The binder covers a patch of a DUF2288 domain-containing protein from Pseudomonadota where strands carrying mostly nonpolar side chains meet a loop and helices rich in charged and polar ones.

Target sequence: MEQPPNISAPGNTATDSYQALKTKLNKETAKINWQELQRHYASGAVIAVANGNDLIEVACQFSLDNKEAVEQWLTSGAMVKVDDQQAAQWFEQQATLWAVVVAPWVLVQEIVQPL

The starting design is a helical minibinder of 67 residues: SNLEEEERAARVRIYRNLMAVFLMMDGVSKREARAFAAELSAEEVLRYEKDDALLRRELRKFRRANN

Here is the predicted structure of the unmutated complex.
Amino acid sequence: MEQPPNISAPGNTATDSYQALKTKLNKETAKINWQELQRHYASGAVIAVANGNDLIEVACQFSLDNKEAVEQWLTSGAMVKVDDQQAAQWFEQQATLWAVVVAPWVLVQEIVQPL
Amino acid sequence: SNLEEEERAARVRIYRNLMAVFLMMDGVSKREARAFAAELSAEEVLRYEKDDALLRRELRKFRRANN
Repeated sequence: MEQPPNISAPGNTATDSYQALKTKLNKETAKINWQELQRHYASGAVIAVANGNDLIEVACQFSLDNKEAVEQWLTSGAMVKVDDQQAAQWFEQQATLWAVVVAPWVLVQEIVQPL
Repeated sequence: SNLEEEERAARVRIYRNLMAVFLMMDGVSKREARAFAAELSAEEVLRYEKDDALLRRELRKFRRANN
């Protein structure tokens, strides 16, 4: 994990600005039924974030245009564009997913049930 | 409850953002898609999300008013 840059803003540190972004994206995250995302899926805009990865952290890095982090997650399989098999499964199950928009992308993640 | 109100507000927020993405995919500029979506009330967002013909008609009106 690379050291975050020192962002000099009056009265704010890089950590404070990042926390503000996290708060914003958390407020923009919602539960969405997969049927509601069909048009976005059909256009190739939907990216799945694998369980074990923090959806809000991923969304933050997308918002910051951190190409290195995004490329790393795509290469590792922590993020994948939703394929036909997964889409069909979620459609049949009427799955509800966590979703957050970082235009032009829609990031989704399965809801993990506590044990 | 306050939790239910926040969940409804979160749904309106994501629908607004999803509308903007949809319009961008349909060839609307990012600036115009976001401007149109931002002007809608919560009720309009929820109504237009269900009705593509209405959404497109209202977008045409918005474009004429801003051109």

Every structure here, and every gain, loss or tie, is computed rather than measured. Each step mutates the baseline, the best binder so far, and only mutations that produce a new baseline carry forward.

## Step 1

What happens with aspartate in place of Arg13 and leucine in place of Met25?

Prediction: The design ranks far lower. On the binder's first helix, position 13 loses its hydrogen bond to the backbone of target Lys27, while Leu25 keeps target Ser43 but loses His40. Either loss could matter.

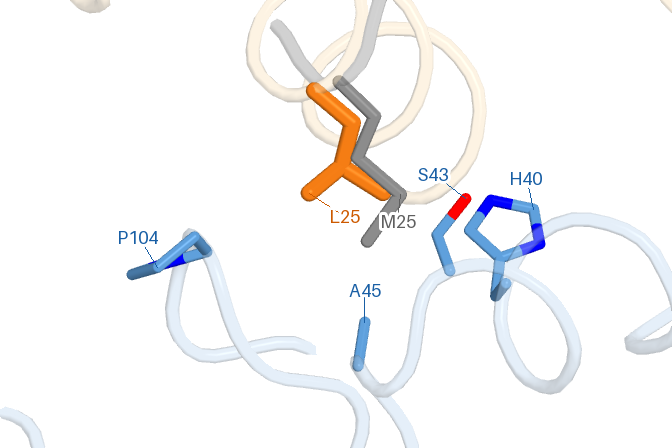
Leucine (orange) in place of Met25 (gray), with target His40 and Ser43 (blue). Here and below, any dashes link polar atoms that lie close in one sampled model; the discussion ignores those that don't recur across predictions.

## Step 2

What about threonine in place of Leu18, glutamine in place of Met24 and leucine in place of Met25?

Prediction: Binding is expected to be much weaker, and the binder cannot be placed reliably. Leu18 lies against target Leu37, His40, Val101 and Val106, a largely greasy patch that small, polar threonine may fill poorly.

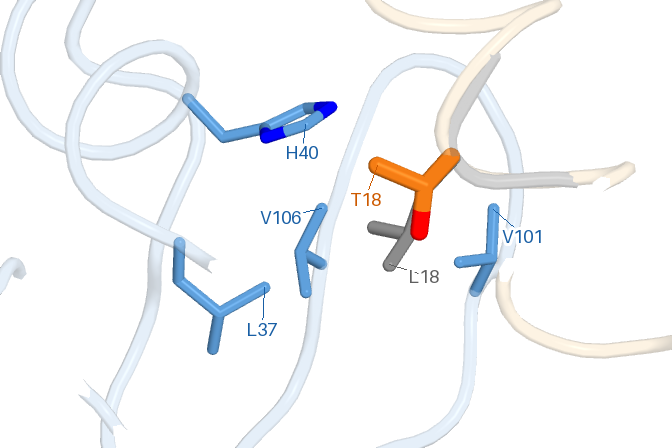
Threonine in place of Leu18, overlaid on the baseline pose, with target Leu37, His40, Val101 and Val106.

## Step 3

How do lysine in place of Arg13 and glutamate in place of Leu18 fare?

Prediction: They rank far lower, leaving the binding mode uncertain. Lysine preserves a positive charge, so the likelier culprit is charged glutamate facing nonpolar side chains.

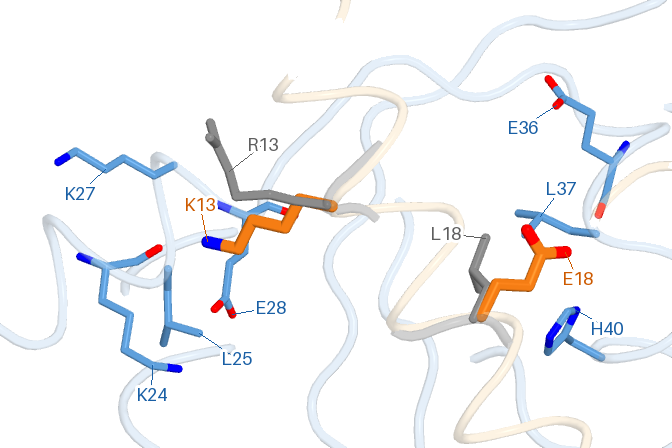
Glu18 and Lys13, overlaid on the baseline pose, with target Lys27, Leu37 and His40.

## Step 4

What follows from aspartate in place of both Asn17 and Glu49, plus leucine in place of Asp52?

Prediction: The combination is predicted to be harmful. The salt bridge to target Arg39 passes from position 52 to 49, but Asp17 and Asp49 sit near target Glu28 and Glu36, respectively, and may be repelled.

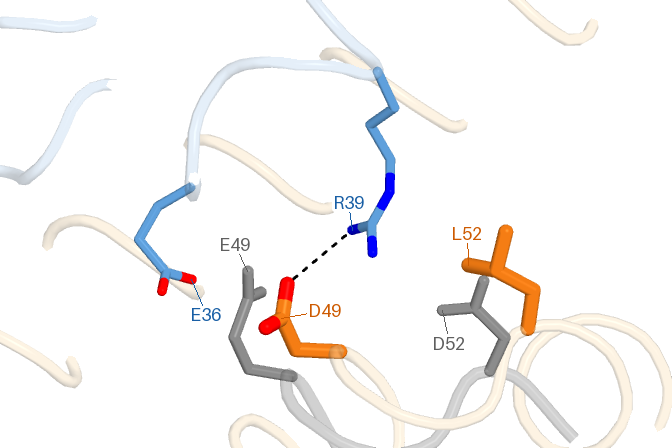
The new Asp49 and Leu52, with target Glu36 and Arg39.

## Step 5

What about phenylalanine in place of Ile14 and valine in place of Glu49?

Prediction: This design ranks higher and becomes the baseline. Ile14 touches target Ala30, Ile32 and Ala99; the larger ring gives up Ala30 but adds Leu37, Val100, Val101 and Val106, partly taking over from binder Leu18. Val49, on the third helix, hydrogen-bonds through its backbone to target Arg39. Broader nonpolar packing plausibly helps, though either mutation could contribute.

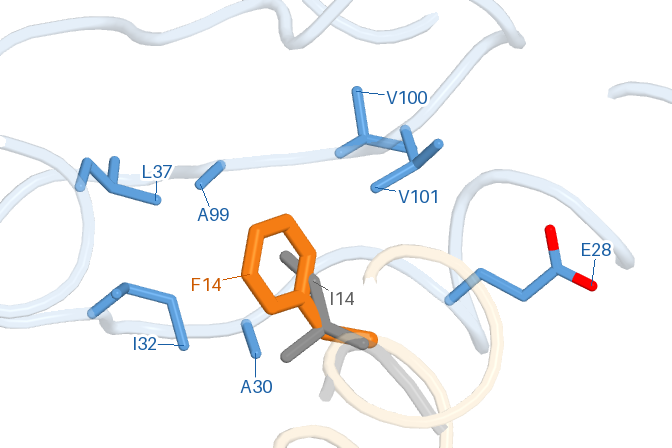
Phenylalanine in place of Ile14, with target Ile32, Leu37, Ala99 and Val101.

## Step 6

How does tyrosine in place of both Asn17 and Lys50 fare?

Prediction: It ranks far lower, with no dependable model of the complex. Asn17 hydrogen-bonds to target Glu28 and touches Val101, where a bulky ring may not fit. Lys50 only grazes the target.

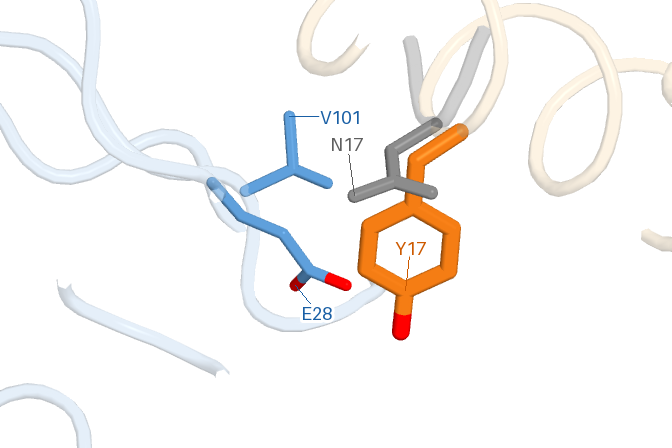
Tyrosine in place of Asn17, with target Glu28 and Val101.

## Step 7

What do glutamine in place of Arg11 and glutamate in place of Arg34 do?

Prediction: They are predicted to be harmless. Gln11 turns a glancing contact into packing against target Ile32 and a hydrogen bond to the backbone of target Lys31, without evident benefit. Position 34 stays off the interface.

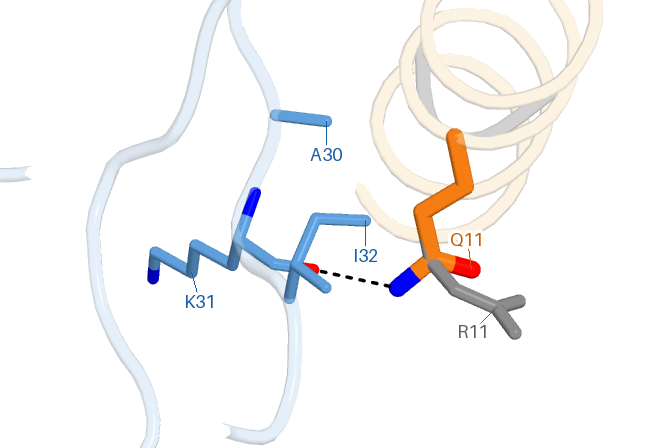
Glutamine in place of Arg11, with target Ala30, Lys31 and Ile32.

## Step 8

What about serine in place of Glu7, tyrosine in place of Arg11 and phenylalanine in place of Met25?

Prediction: The variant is predicted to bind more weakly. Position 7 loses only a faint contact, while Tyr11 engages target Ile32 and Glu36, and Phe25 meets target Ser43 and Ala45. These contacts do not explain the drop.

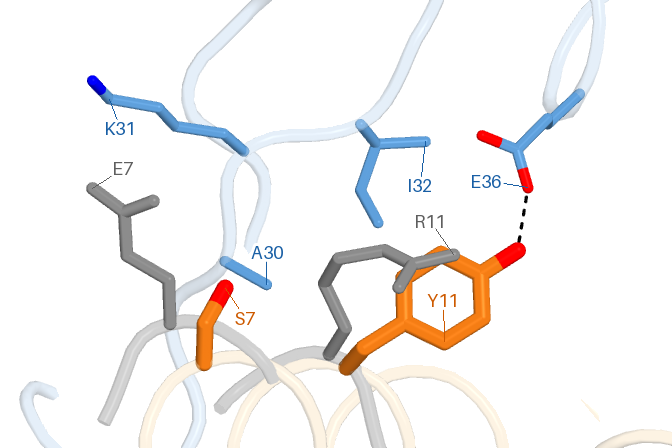
The new Tyr11 and Ser7, with target Lys31, Ile32 and Glu36.

## Step 9

Where do histidine in place of Arg13 and leucine in place of Phe22 leave the design?

Prediction: It ranks about level. His13 keeps target Glu28 but lets go of Lys27, suggesting that arginine's hydrogen bond there is dispensable. Leu22, like phenylalanine, rests against target His40.

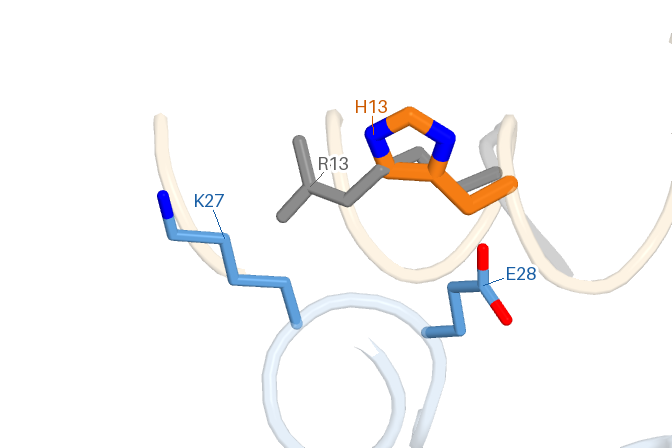
Histidine in place of Arg13, with target Lys27 and Glu28.

## Step 10

What comes of tryptophan in place of Arg13, asparagine in place of Tyr15 and histidine in place of Leu18?

Prediction: Together they are predicted to be very harmful, and the binder's placement becomes unclear. Shorter asparagine may miss Tyr15's target partners, Ile32 and Glu36, while His18 would bring polarity near target Val101.

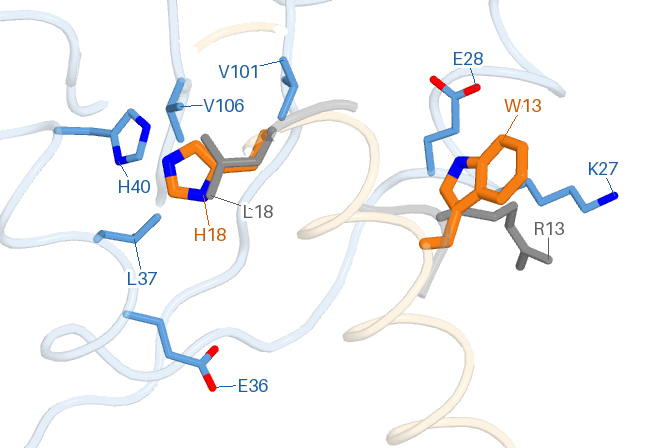
The new His18 and Trp13, with target Lys27, Glu28, His40 and Val101.

## Step 11

How about isoleucine in place of Val12 and glutamate in place of Arg57?

Prediction: The ranking hardly moves. Neither position holds a lasting contact with the target, before or after, which probably explains the tolerance.

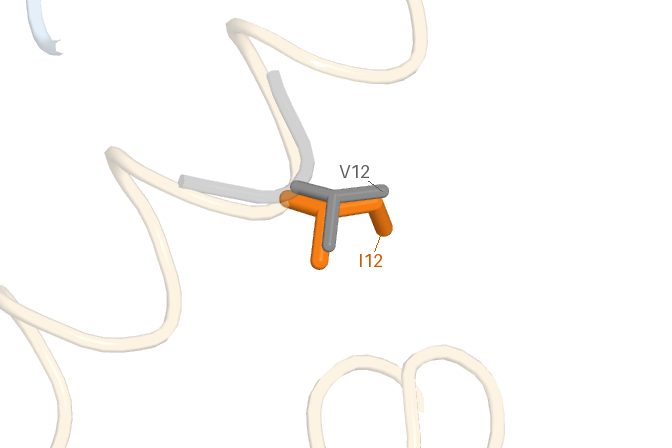
Isoleucine in place of Val12, with no target residue close enough to draw.

## Step 12

What happens with isoleucine in place of Phe22 and glutamate in place of Met24?

Prediction: The design is predicted to bind more tightly and becomes the baseline. Position 22 still touches target His40, and position 24 loses a marginal contact with target Ala103. Binder Arg11 gains packing against target Ile32, but the contacts offer no clear explanation.

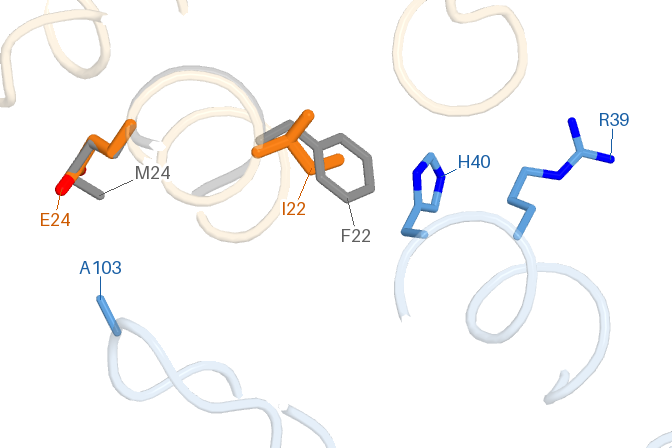
The new Ile22 and Glu24, with target Arg39, His40 and Ala103.

## Step 13

What about isoleucine in place of Phe14, phenylalanine in place of Leu18 and leucine in place of Ile22?

Prediction: This set ranks far lower. Ile14 loses target Leu37, Val100, Val101 and Val106. Phe18 picks up most of these, and Leu22 adds target Arg39, so a ring one helical turn along appears to be no substitute for Phe14.

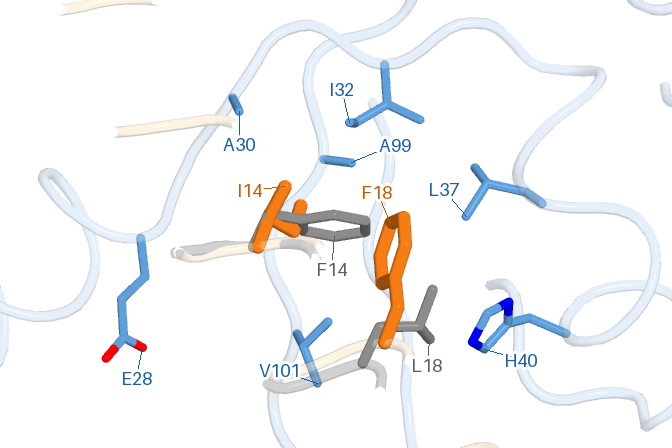
The new Ile14 and Phe18, with target Ile32, Leu37, His40 and Val101.

## Step 14

How do tyrosine in place of Leu18 and glutamine in place of Ile22 fare?

Prediction: The pair is predicted to be harmless, with no clear gain. Both old residues lean on target His40, to which Gln22 now hydrogen-bonds. Tyr18 adds target Leu37, Val101 and Val106, and its hydrogen bond to the backbone of target Glu36 may accommodate the polar hydroxyl.

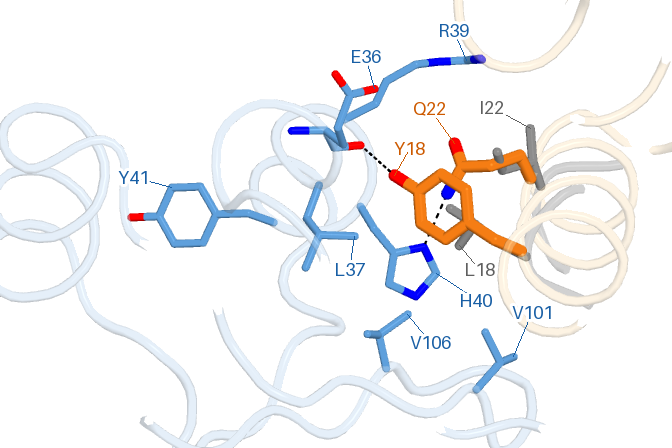
The new Tyr18 and Gln22, with target Glu36, Leu37 and His40.

## Step 15

What follows from arginine in place of Glu7, isoleucine in place of Phe14 and aspartate in place of Tyr15?

Prediction: Much weaker binding is expected. Glu7's salt bridge to target Lys31 disappears, as does most of Phe14's packing. Asp15 trades a hydrogen bond with target Glu36 for likely repulsion.

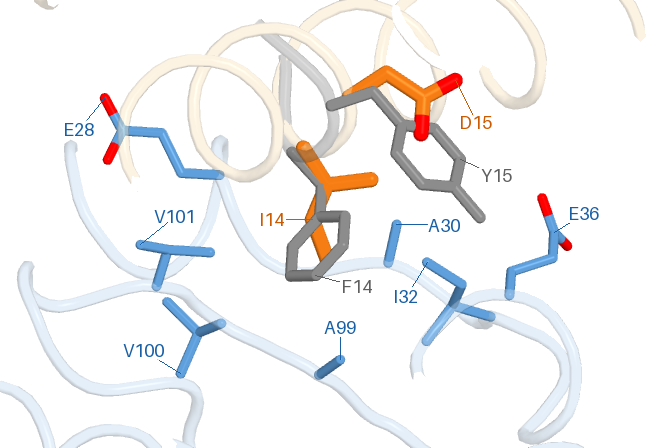
The new Ile14 and Asp15, with target Ile32, Glu36 and Ala99.

## Step 16

What about tyrosine in place of both Arg13 and Phe14, plus leucine in place of Val21?

Prediction: The variant ranks lower. Leu21 adds target Val101, but Tyr13 loses target Lys27 and Tyr14 loses target Leu37. A hydroxyl may be unwelcome in the nonpolar surroundings of position 14.

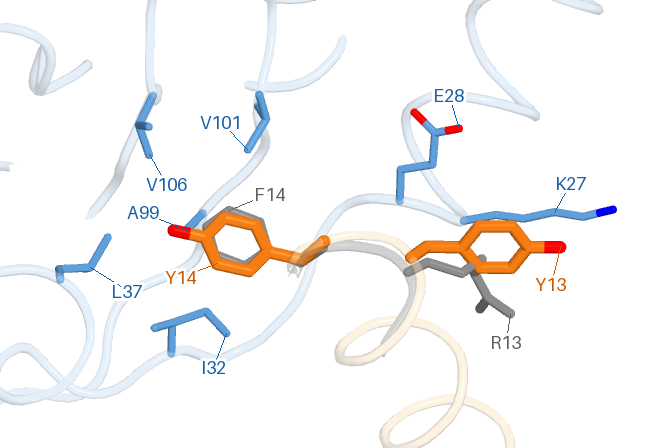
The new Tyr14 and Tyr13, with target Lys27, Glu28, Ile32 and Leu37.

## Step 17

What comes of valine in place of Ala20, threonine in place of Ile22 and methionine in place of Glu24?

Prediction: These mutations are predicted to be helpful and carry forward. Thr22 swaps packing for a hydrogen bond with target His40, Met24 reaches target Pro104, and Val20 brushes target Ala103. Binder Leu18 also regains target Leu37 and Val101. Pairing a hydroxyl with histidine and a nonpolar chain with proline may both contribute.

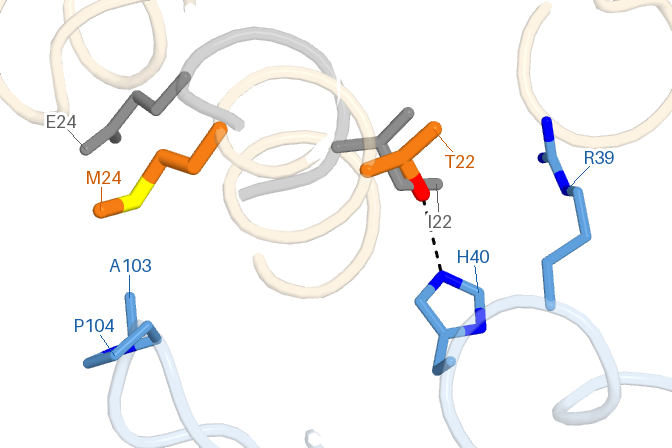
The new Thr22 and Met24, with target His40, Ala103 and Pro104.

## What this target wants

Step 17 gives the best design overall. It ranks far higher than the start, has a confidently predicted interface, and differs by carrying Phe14, Val20, Thr22 and Val49.

Final sequence: SNLEEEERAARVRFYRNLMVVTLMMDGVSKREARAFAAELSAEEVLRYVKDDALLRRELRKFRRANN

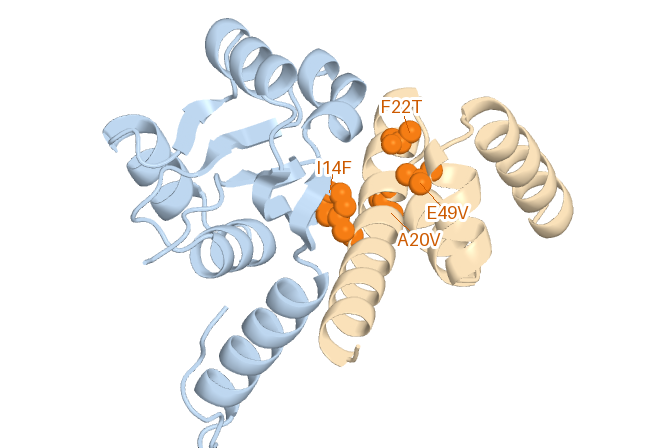
The final complex, with the target pale blue, the binder pale orange and side chains that differ from the start as orange spheres.

The predictions favor a first helix that lays nonpolar side chains across the target's strands and loop: phenylalanine at 14, leucine or possibly tyrosine at 18, and Val21 and Met24 beside target Pro104. Around this core they favor complementary polar groups, pairing Tyr15 with target Glu36, Asn17 with target Glu28, and Asp52 with target Arg39. Position 22 can meet target His40 through either packing or a hydrogen bond.

Because the mutations come in groups, individual preferences remain inferences. The predictions argue against shrinking Phe14 or adding a hydroxyl to it, putting threonine, histidine or glutamate at 18, crowding position 17, or placing acidic side chains beside target Glu28 and Glu36.